# Nanobody variants against cobalt-precorrin-2 C(20)-methyltransferase

The target was cobalt-precorrin-2 C(20)-methyltransferase from Bacteroidaceae.

Target sequence: MSPIQFVSLGPGEAELITLKGLKALQNADCIFCPETPVRDGHSLSRAADIMLRLDIPANRIRRFSLPMSKQRTDALNAYDQVYAAALSLHHAGKKVAIVAEGDAGFYSSVHYIYEKLQAAGIPVEQIAGIPAFIAAGARGGLHIASQEERLTVIPGITTAEEIERLIQSQNTVVIMKLSQCTDEVHRCIRLHPEYDYRYFENVGTPQEKYISDGQQLETLRFPYFSLLIIRHNGF

Starting nanobody, numbered sequentially along the chain: QLQLVESGGGLVQAGGSMRLSCAASGTYDILIMGWHRQAPGKQRELVAKIVDDITTYDDSVKGRFTISRDNTKNTVYLQMNSLKVEDTAVYYCAALLRSNTNKAYWGQGTQVTVSS

Folding the sequences together gives this model.
């Protein structure tokens, strides 16, 4: 039987999907795709938008809503429903794909479903993609890490002291979800305006924003879909 | 172009004091001024920096060294007290302009030698 495929879509730009990912979507009978409720019954799905731009038939795309609740159990219940539906379709001989933005192995919540299917003895395959910080580096023309430099990715919560320690130990620092550490990032910029700060919003979308001047960031309020790359610049 | 000229180095006995000065040319808007040092066979390291009124020191010099800045003369100072033999190094003045924090300007360096 065909494996259930976890397909990475890349960061938002449709052309950044892999050829292997695209072929998997074209061959799938059913594609599970997250959507996020927003105001007044609207929902947004960057994943669905990417697939539609790639001419994937809308009737193959099955959206599932992620709850607005911060409770982990609500999110897990939504994923458990996807797991059950994917398992049922697989046993019916259907080709099933489950998509993730960026890379399915990199801070991707759909990996919960992957582990459940694998534990149930279902063949699963993960198809790699481009995480947002790699696309951000390309957007900014950055050599994200070079020579002996190491890379630390922080998935939201941090402190100015942690950032300082990492930079001083020859790390490039990538921070995702900057809204979770806004005050600490502002404090880091005040203490270390000499660091190289590269700021990105909504990489890969028409709302993409890029700021390379750390002084502009000091009072900026960061949205949830923001990311910052910090490097030592030799000062 | 911005030029930085250090002065005040020389020979001093351990436990002594010394004051370094660095004058910046022109009327540039300088965001950061600081001092770095390079001991023989070692990499250059930050000693102290000043960003507006905020000072930052390397742990090895905290409590012994004081950085200060006179904006009317566009000059930065490093007061070095309780000097140790391990403070022996070439001391470099450095600056970053507010208009471009991606380019550091460096002085030619001044030798500080601490004898036991």
């Amino acid at each position: 039987m065909s494996p259930i495929q976890f397909v990475s879509l890349g960061p938002g730009e449709a052309e950044l999907i892999t050829l292997k990912g695209l072929k998997a979507l074209q061959n799938a009978d059913c594609i599970f795709c997250p959507e996020t409720p927003v105001r007044d019954g609207h929902s947004l799905s960057r994943a669905a938008d990417i697939m539609l731009r790639l001419d994937i038939p809308a009737n193959r795309i099955r959206r599932f809503s992620l709850p607005m609740s911060k409770q982990r159990t609500d999110a897990l219940n939504a994923y458990d429903q996807v797991y059950a539906a994917a398992l049922s379709l697989h046993h019916a001989g259907k080709k099933v794909a489950i998509v993730a933005e960026g890379d399915a192995g990199f801070y991707s919540s759909v990996h919960y479903i992957y582990e459940k299917l694998q534990a149930a003895g279902i063949p699963v395959e993960q198809i790699a993609g481009i995480p947002a910080f790699i696309a951000a580096g390309a957007r900014g023309g950055l050599h994200i890490a070079s020579q002996e430099e190491r890379l630390t990715v922080i998935p939201g919560i941090t402190t100015a002291e942690e950032i300082e320690r990492l930079i001083q130990s020859q790390n490039t620092v990538v921070i995702m979800k900057l809204s979770q550490c806004t005050d600490e990032v502002h404090r880091c910029i005040r203490l270390h305006p000499e660091y190289d700060y590269r700021y990105f919003e909504n990489v890969g979308t028409p709302q993409e924003k890029y700021i390379s001047d750390g002084q502009q960031l000091e009072t900026l309020r960061f949205p949830y879909f923001s990311l910052l790359i910090i490097r030592h610049n030799g000062f | 172009q911005l030029q930085l000229v250090e002065s005040g180095g020389g020979l001093v006995q351990a436990g002594g004091s010394m004051r370094l000065s660095c004058a910046a040319s022109g009327t540039y808007d300088i965001l950061i001024m600081g001092w770095h040092r390079q001991a023989p066979g070692k990499q250059r390291e930050l000693v102290a920096k000043i960003v507006d009124d905020i000072t930052t020191y390397d742990d090895s010099v905290k409590g012994r060294f004081t950085i200060s800045r006179d904006n009317t003369k566009n000059t930065v100072y490093l007061q070095m007290n309780s000097l140790k033999v391990e403070d022996t190094a070439v001391y470099y003045c450095a600056a970053l302009l507010r208009s471009n924090t991606n380019k550091a300007y460096w002085g030619q360096g001044t030798q500080v030698t601490v004898s036991s």

All structures and binding outcomes described here were computational predictions, and none was measured experimentally.

## 1. Thr56 to Leu

Binder Thr56, in CDR2, made no steady contact with the target. Swapped into the starting design, Leu was predicted to boost binding. Leu56 only grazed target Glu164 and His192, so the contacts explained little, although added nonpolar surface at the rim of the interface may have helped. This candidate became the running best.

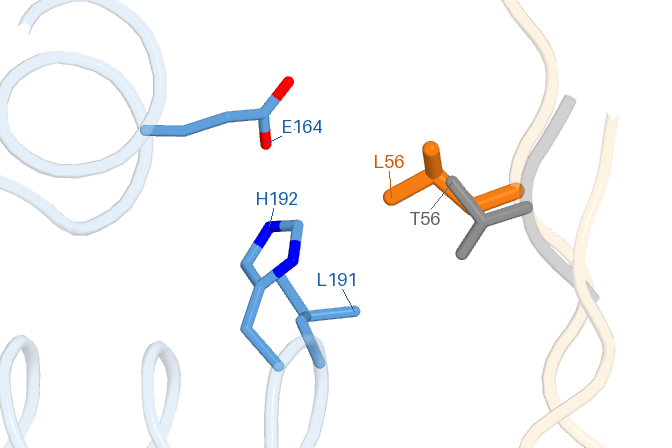
Thr56 to Leu, with the old side chain in gray, the new one in orange, and target Glu164, Leu191 and His192 in blue. The close-ups each come from a single predicted structure, whose polar contacts are dashed; some don't hold up in repeat predictions, and the text doesn't count them.

## 2. Ala94 to Ile

Binder Ala94, in CDR3, rested against target Phe235. With Ile in its place, the binder was expected to bind more tightly than the running best. Ile94 kept the contact, and its larger side chain probably covered the aromatic ring more fully. Elsewhere, binder Thr101 gained packing against target Pro193, while binder Ile32 lost touch with Phe235. The change was carried forward.

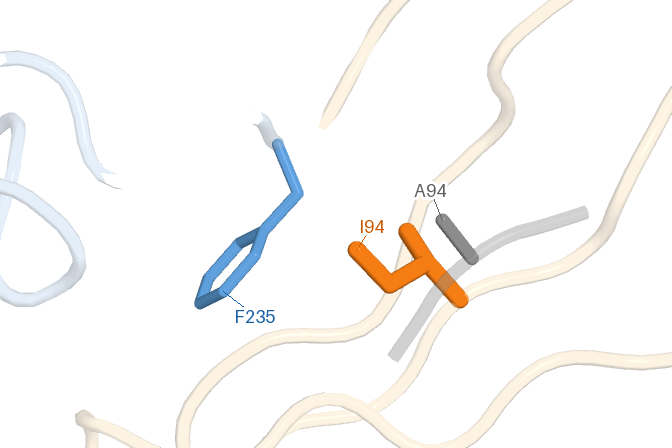
Ala94 to Ile, shown with target Phe235.

## 3. Thr101 to Asn

Binder Thr101, in CDR3, lay against target Pro193 and hydrogen-bonded to its backbone. The Asn candidate showed a large loss in computed affinity relative to the running best and was set aside. It could not be placed reliably on the target, so its contacts were unknown. Asn carries its polar group farther from the backbone than Thr does and lacks the methyl group, which may have spoiled both the hydrogen bond and the packing.

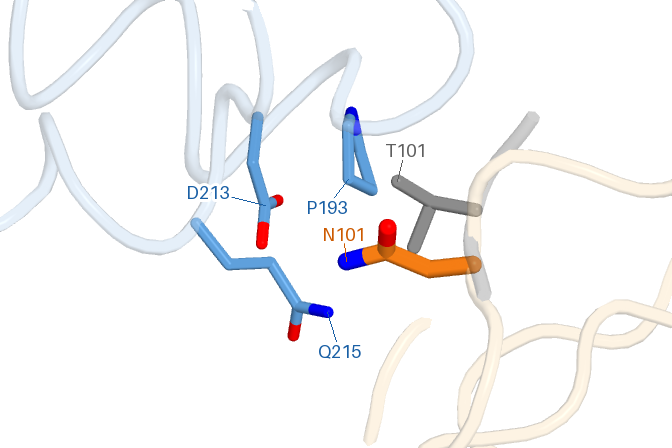
Thr101 to Asn, superimposed on the earlier design's pose, with target Pro193, Asp213 and Gln215.

## 4. Val51 to Trp

Binder Val51, in CDR2, also touched target Pro193. After the change to Trp, the binder was predicted to fall far below the running best in affinity. No dependable binding arrangement emerged. The bulky indole probably did not fit where the compact Val met the proline ring, and Val51 was retained.

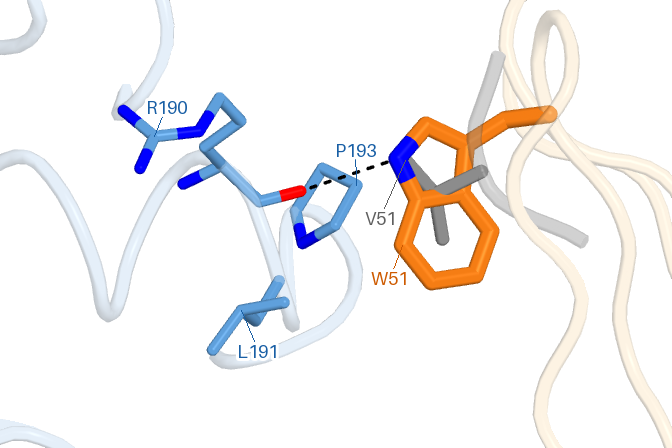
Val51 to Trp, shown with target Arg190, Leu191 and Pro193.

## 5. Ser99 to Lys

Binder Ser99, in CDR3, had no persistent partner on the target. Introduced into the running best, Lys left predicted binding about the same. Lys99 found no steady partner either, which suggested that its extra length and positive charge stayed clear of the interface. The change was not carried forward.

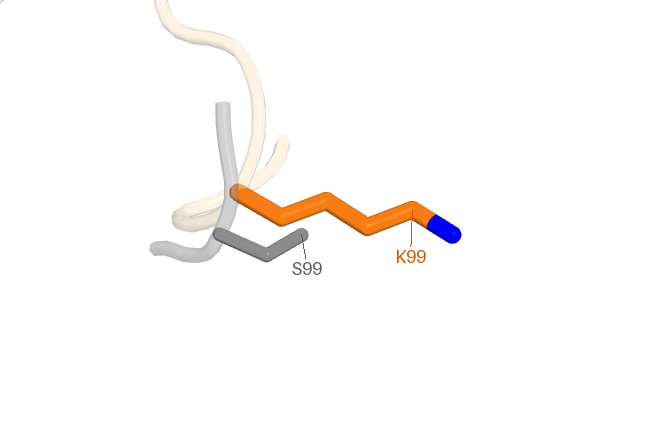
Ser99 to Lys, with no target residue near enough to be drawn.

## 6. Lys49 to Ala

Binder Lys49, in CDR2, formed a salt bridge with target Glu194 and hydrogen bonds to target His192 and the backbone of target Leu191. With Ala here, the binder was expected to bind far less tightly than the running best. It adopted a different pose, in which Ala49 merely brushed target Ser88. A methyl group can neither pair with a carboxylate nor donate these hydrogen bonds, so the change probably removed an anchor that positioned the binder. Lys49 was kept.

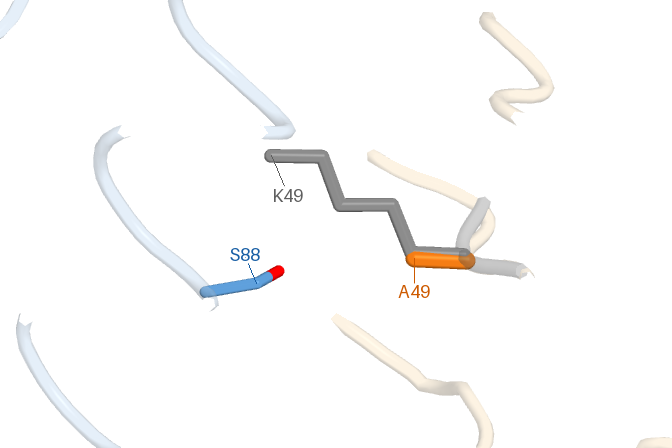
Lys49 to Ala, with the previous binder superimposed on the new pose and target Ser88 drawn.

## 7. Ala104 to Val

Binder Ala104, in CDR3, sat against target Phe235. Assessed against the target, the Val candidate had much lower predicted affinity than the running best and was dropped. Its placement was too uncertain for contacts to be assigned. One plausible reading was that the space beside Phe235 accommodated a methyl group more readily than a branched side chain.

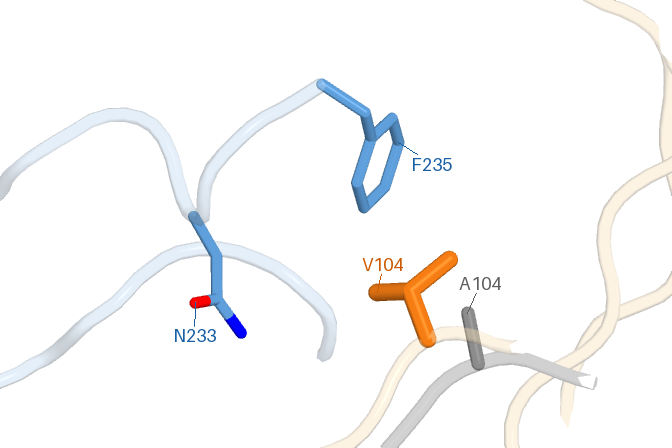
Ala104 to Val, shown with target Asn233 and Phe235.

## 8. Leu31 to Asn

Binder Leu31, in CDR1, leaned on target Pro193. After the change to Asn, modelled affinity fell steeply relative to the running best, and no well-defined complex was obtained. Asn is branched at the same point as Leu, but its amide is costly to remove from water and was probably a poor partner for the nonpolar proline ring. Leu31 stayed.

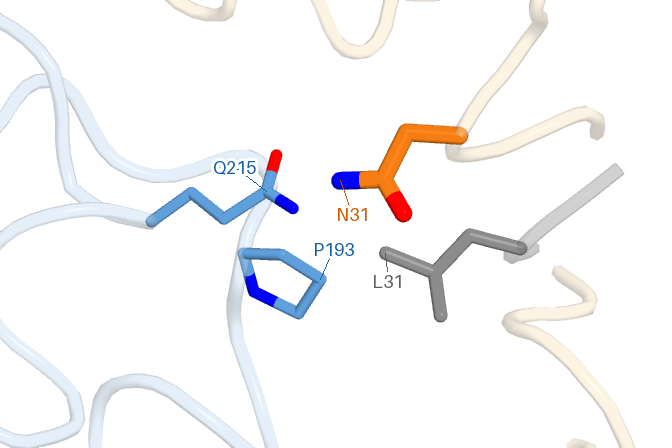
Leu31 to Asn, shown with target Pro193 and Gln215.

## 9. Ile32 to Leu

Binder Ile32, in CDR1, contacted target Pro193 and Glu194. Placed in the running best, Leu was predicted to strengthen binding. Leu32 kept the same partners, while neighbouring binder Leu31 gained packing against target Gln215 and binder Arg98 lost a backbone hydrogen bond to that residue. Moving the branch point one carbon outward may have let CDR1 settle more comfortably on the target, though the contacts alone did not establish this. The change was carried forward alongside Leu56 and Ile94.

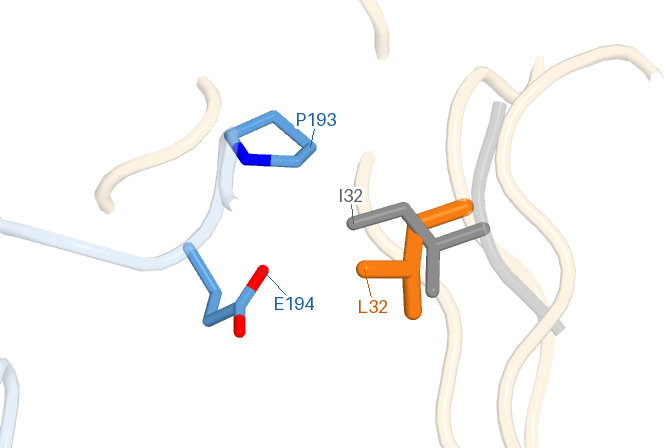
Ile32 to Leu, shown with target Pro193 and Glu194.

## 10. Leu31 to Asp

Binder Leu31 now lay against both target Pro193 and Gln215. With Asp at this position, the binder was expected to bind much more weakly than the running best. The candidate had no trustworthy pose and was not kept. As with Asn, a shorter, polar side chain probably forfeited the nonpolar packing, and burying a negative charge would have carried its own cost.

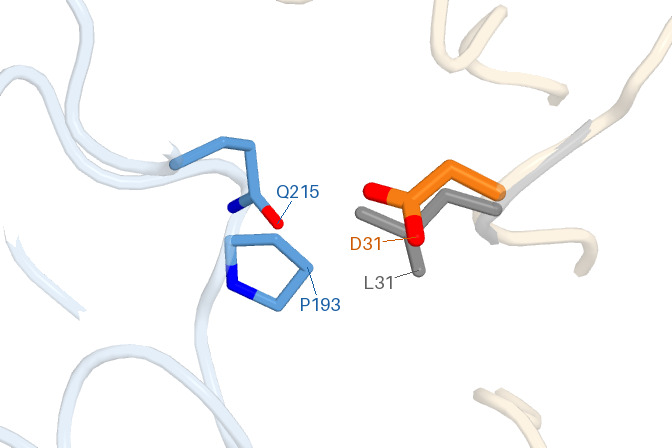
Leu31 to Asp, superimposed on the earlier design's pose, with target Pro193 and Gln215.

## 11. Ala104 to Trp

In the running best, binder Ala104 still touched target Phe235. The Trp candidate registered a large loss in computed affinity. Trp104 itself packed against target Glu194 and Phe235 and hydrogen-bonded to the backbone of target Asn233. However, binder Ile94 and Leu96 both lost contact with Phe235, and binder Leu31 parted from target Gln215. The indole appeared to make its own contacts at the expense of more valuable packing elsewhere. Ala104 was retained.

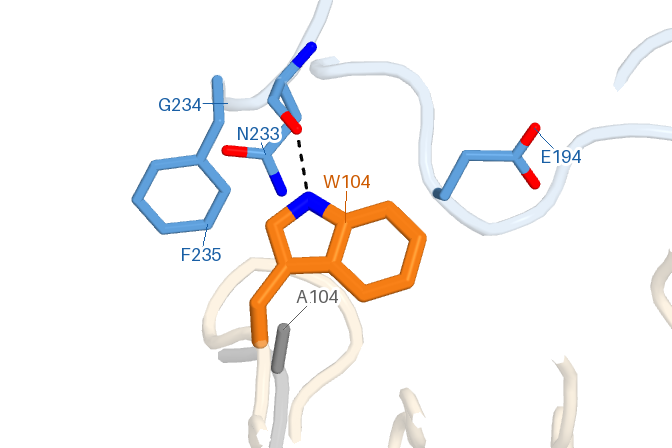
Ala104 to Trp, shown with target Glu194, Asn233, Gly234 and Phe235.

## 12. Thr101 to Ser

Binder Thr101 hydrogen-bonded to the backbone of target Pro193 and by now packed against target Gln215 as well as the proline. After the change to Ser, the binder showed a predicted loss in affinity relative to the running best. Ser101 preserved the hydrogen bond but not the packing. The Thr methyl group therefore seemed to contribute, while the retained hydroxyl may explain why the loss was milder than that seen earlier with Asn. Thr101 stayed.

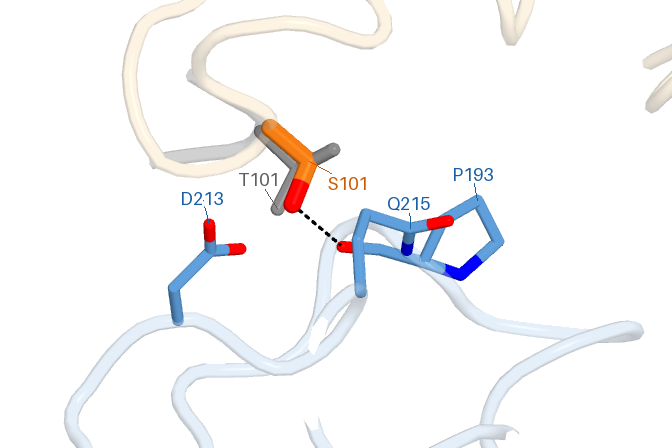
Thr101 to Ser, shown with target Pro193, Asp213 and Gln215.

## 13. Lys49 to Ser

Binder Lys49 still hydrogen-bonded to target His192 and the Leu191 backbone, and it lay along target Glu194, its salt-bridge partner. Substituted into the running best, Ser was predicted to impair binding severely. The binder took up a different pose, with Ser49 hydrogen-bonded to target Ser88. Together with the Ala result, this suggested that polarity alone was insufficient and that the site depended on the reach and positive charge of Lys. The change was discarded.

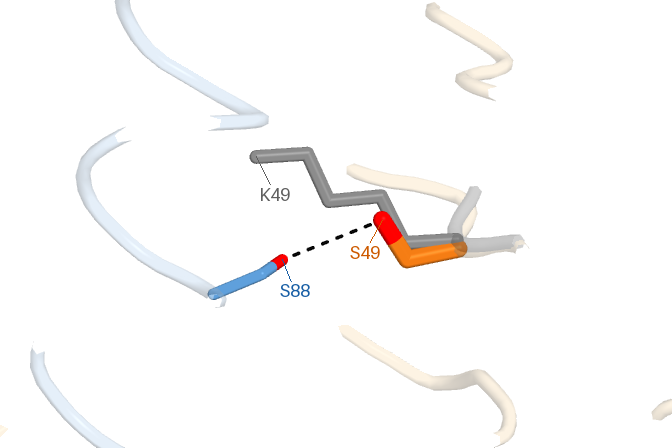
Lys49 to Ser, with the previous binder superimposed on the new pose and target Ser88 drawn.

## 14. Ala104 to Ile

Binder Ala104, whose methyl group met target Phe235, was changed to Ile. With this change, the binder was expected to bind less tightly than the running best, and it was not adopted. Ile104 contacted target Glu194 and Asn233 instead of Phe235. Binder Leu96 gained contact with target Pro193, but both it and binder Ile94 lost Phe235, and binder Leu31 lost target Gln215. As with Trp, added bulk probably disrupted the packing around Phe235. The loss was smaller than that seen earlier with Val, so size alone did not account for the order.

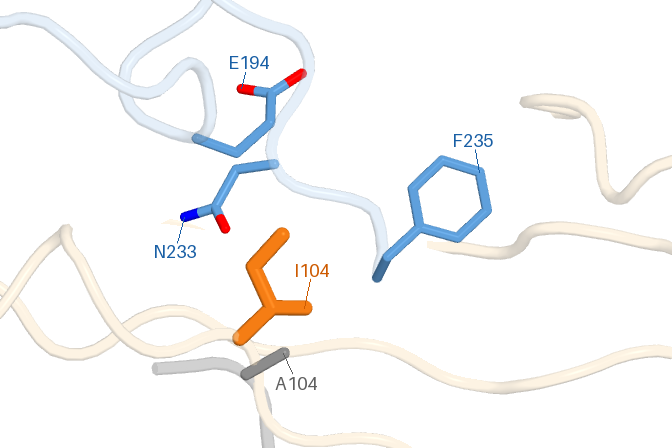
Ala104 to Ile, shown with target Glu194, Asn233 and Phe235.

## Final design and preferences of the target

The best design overall was candidate 9, which combined Ile32 to Leu, Thr56 to Leu and Ala94 to Ile. It was predicted to bind far better than the starting design, and its interface was modelled with confidence.

Final sequence: QLQLVESGGGLVQAGGSMRLSCAASGTYDILLMGWHRQAPGKQRELVAKIVDDITLYDDSVKGRFTISRDNTKNTVYLQMNSLKVEDTAVYYCIALLRSNTNKAYWGQGTQVTVSS

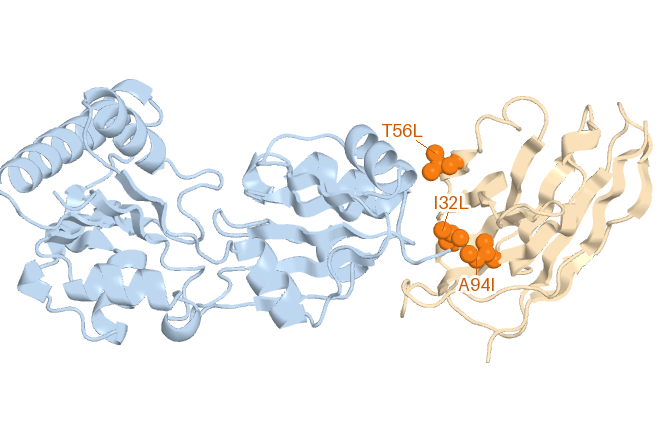
The final complex, with the target in pale blue, the binder in pale orange, and the side chains that differ from the start as orange spheres.

The predictions favored a binder that gripped the target's Leu191 to Glu194 segment and its Phe235. At the segment, they favored the long, positively charged binder Lys49 for the salt bridge and hydrogen bonds, supported by aliphatic side chains: binder Leu31, Leu32 and Val51 around target Pro193, and binder Ile54 on target Leu191. Binder Thr101 supplied both a hydroxyl for the Pro193 backbone and a methyl group for packing. Around target Phe235, they favored a nonpolar cluster of binder Ile94, Leu96, Ala104 and framework Trp106, with Ile preferred to Ala at position 94 but Ala preferred to every larger residue tried at 104. Binder Asn102 added a hydrogen bond to target Asn233.

At the binder's periphery, Leu56 was favored despite little contact, and Ser or Lys served about equally at position 99. The predictions argued against short, uncharged replacements for binder Lys49, polar or acidic residues at 31, a bulky aromatic at 51, Asn or Ser at 101, and added bulk at 104, even where it made new contacts.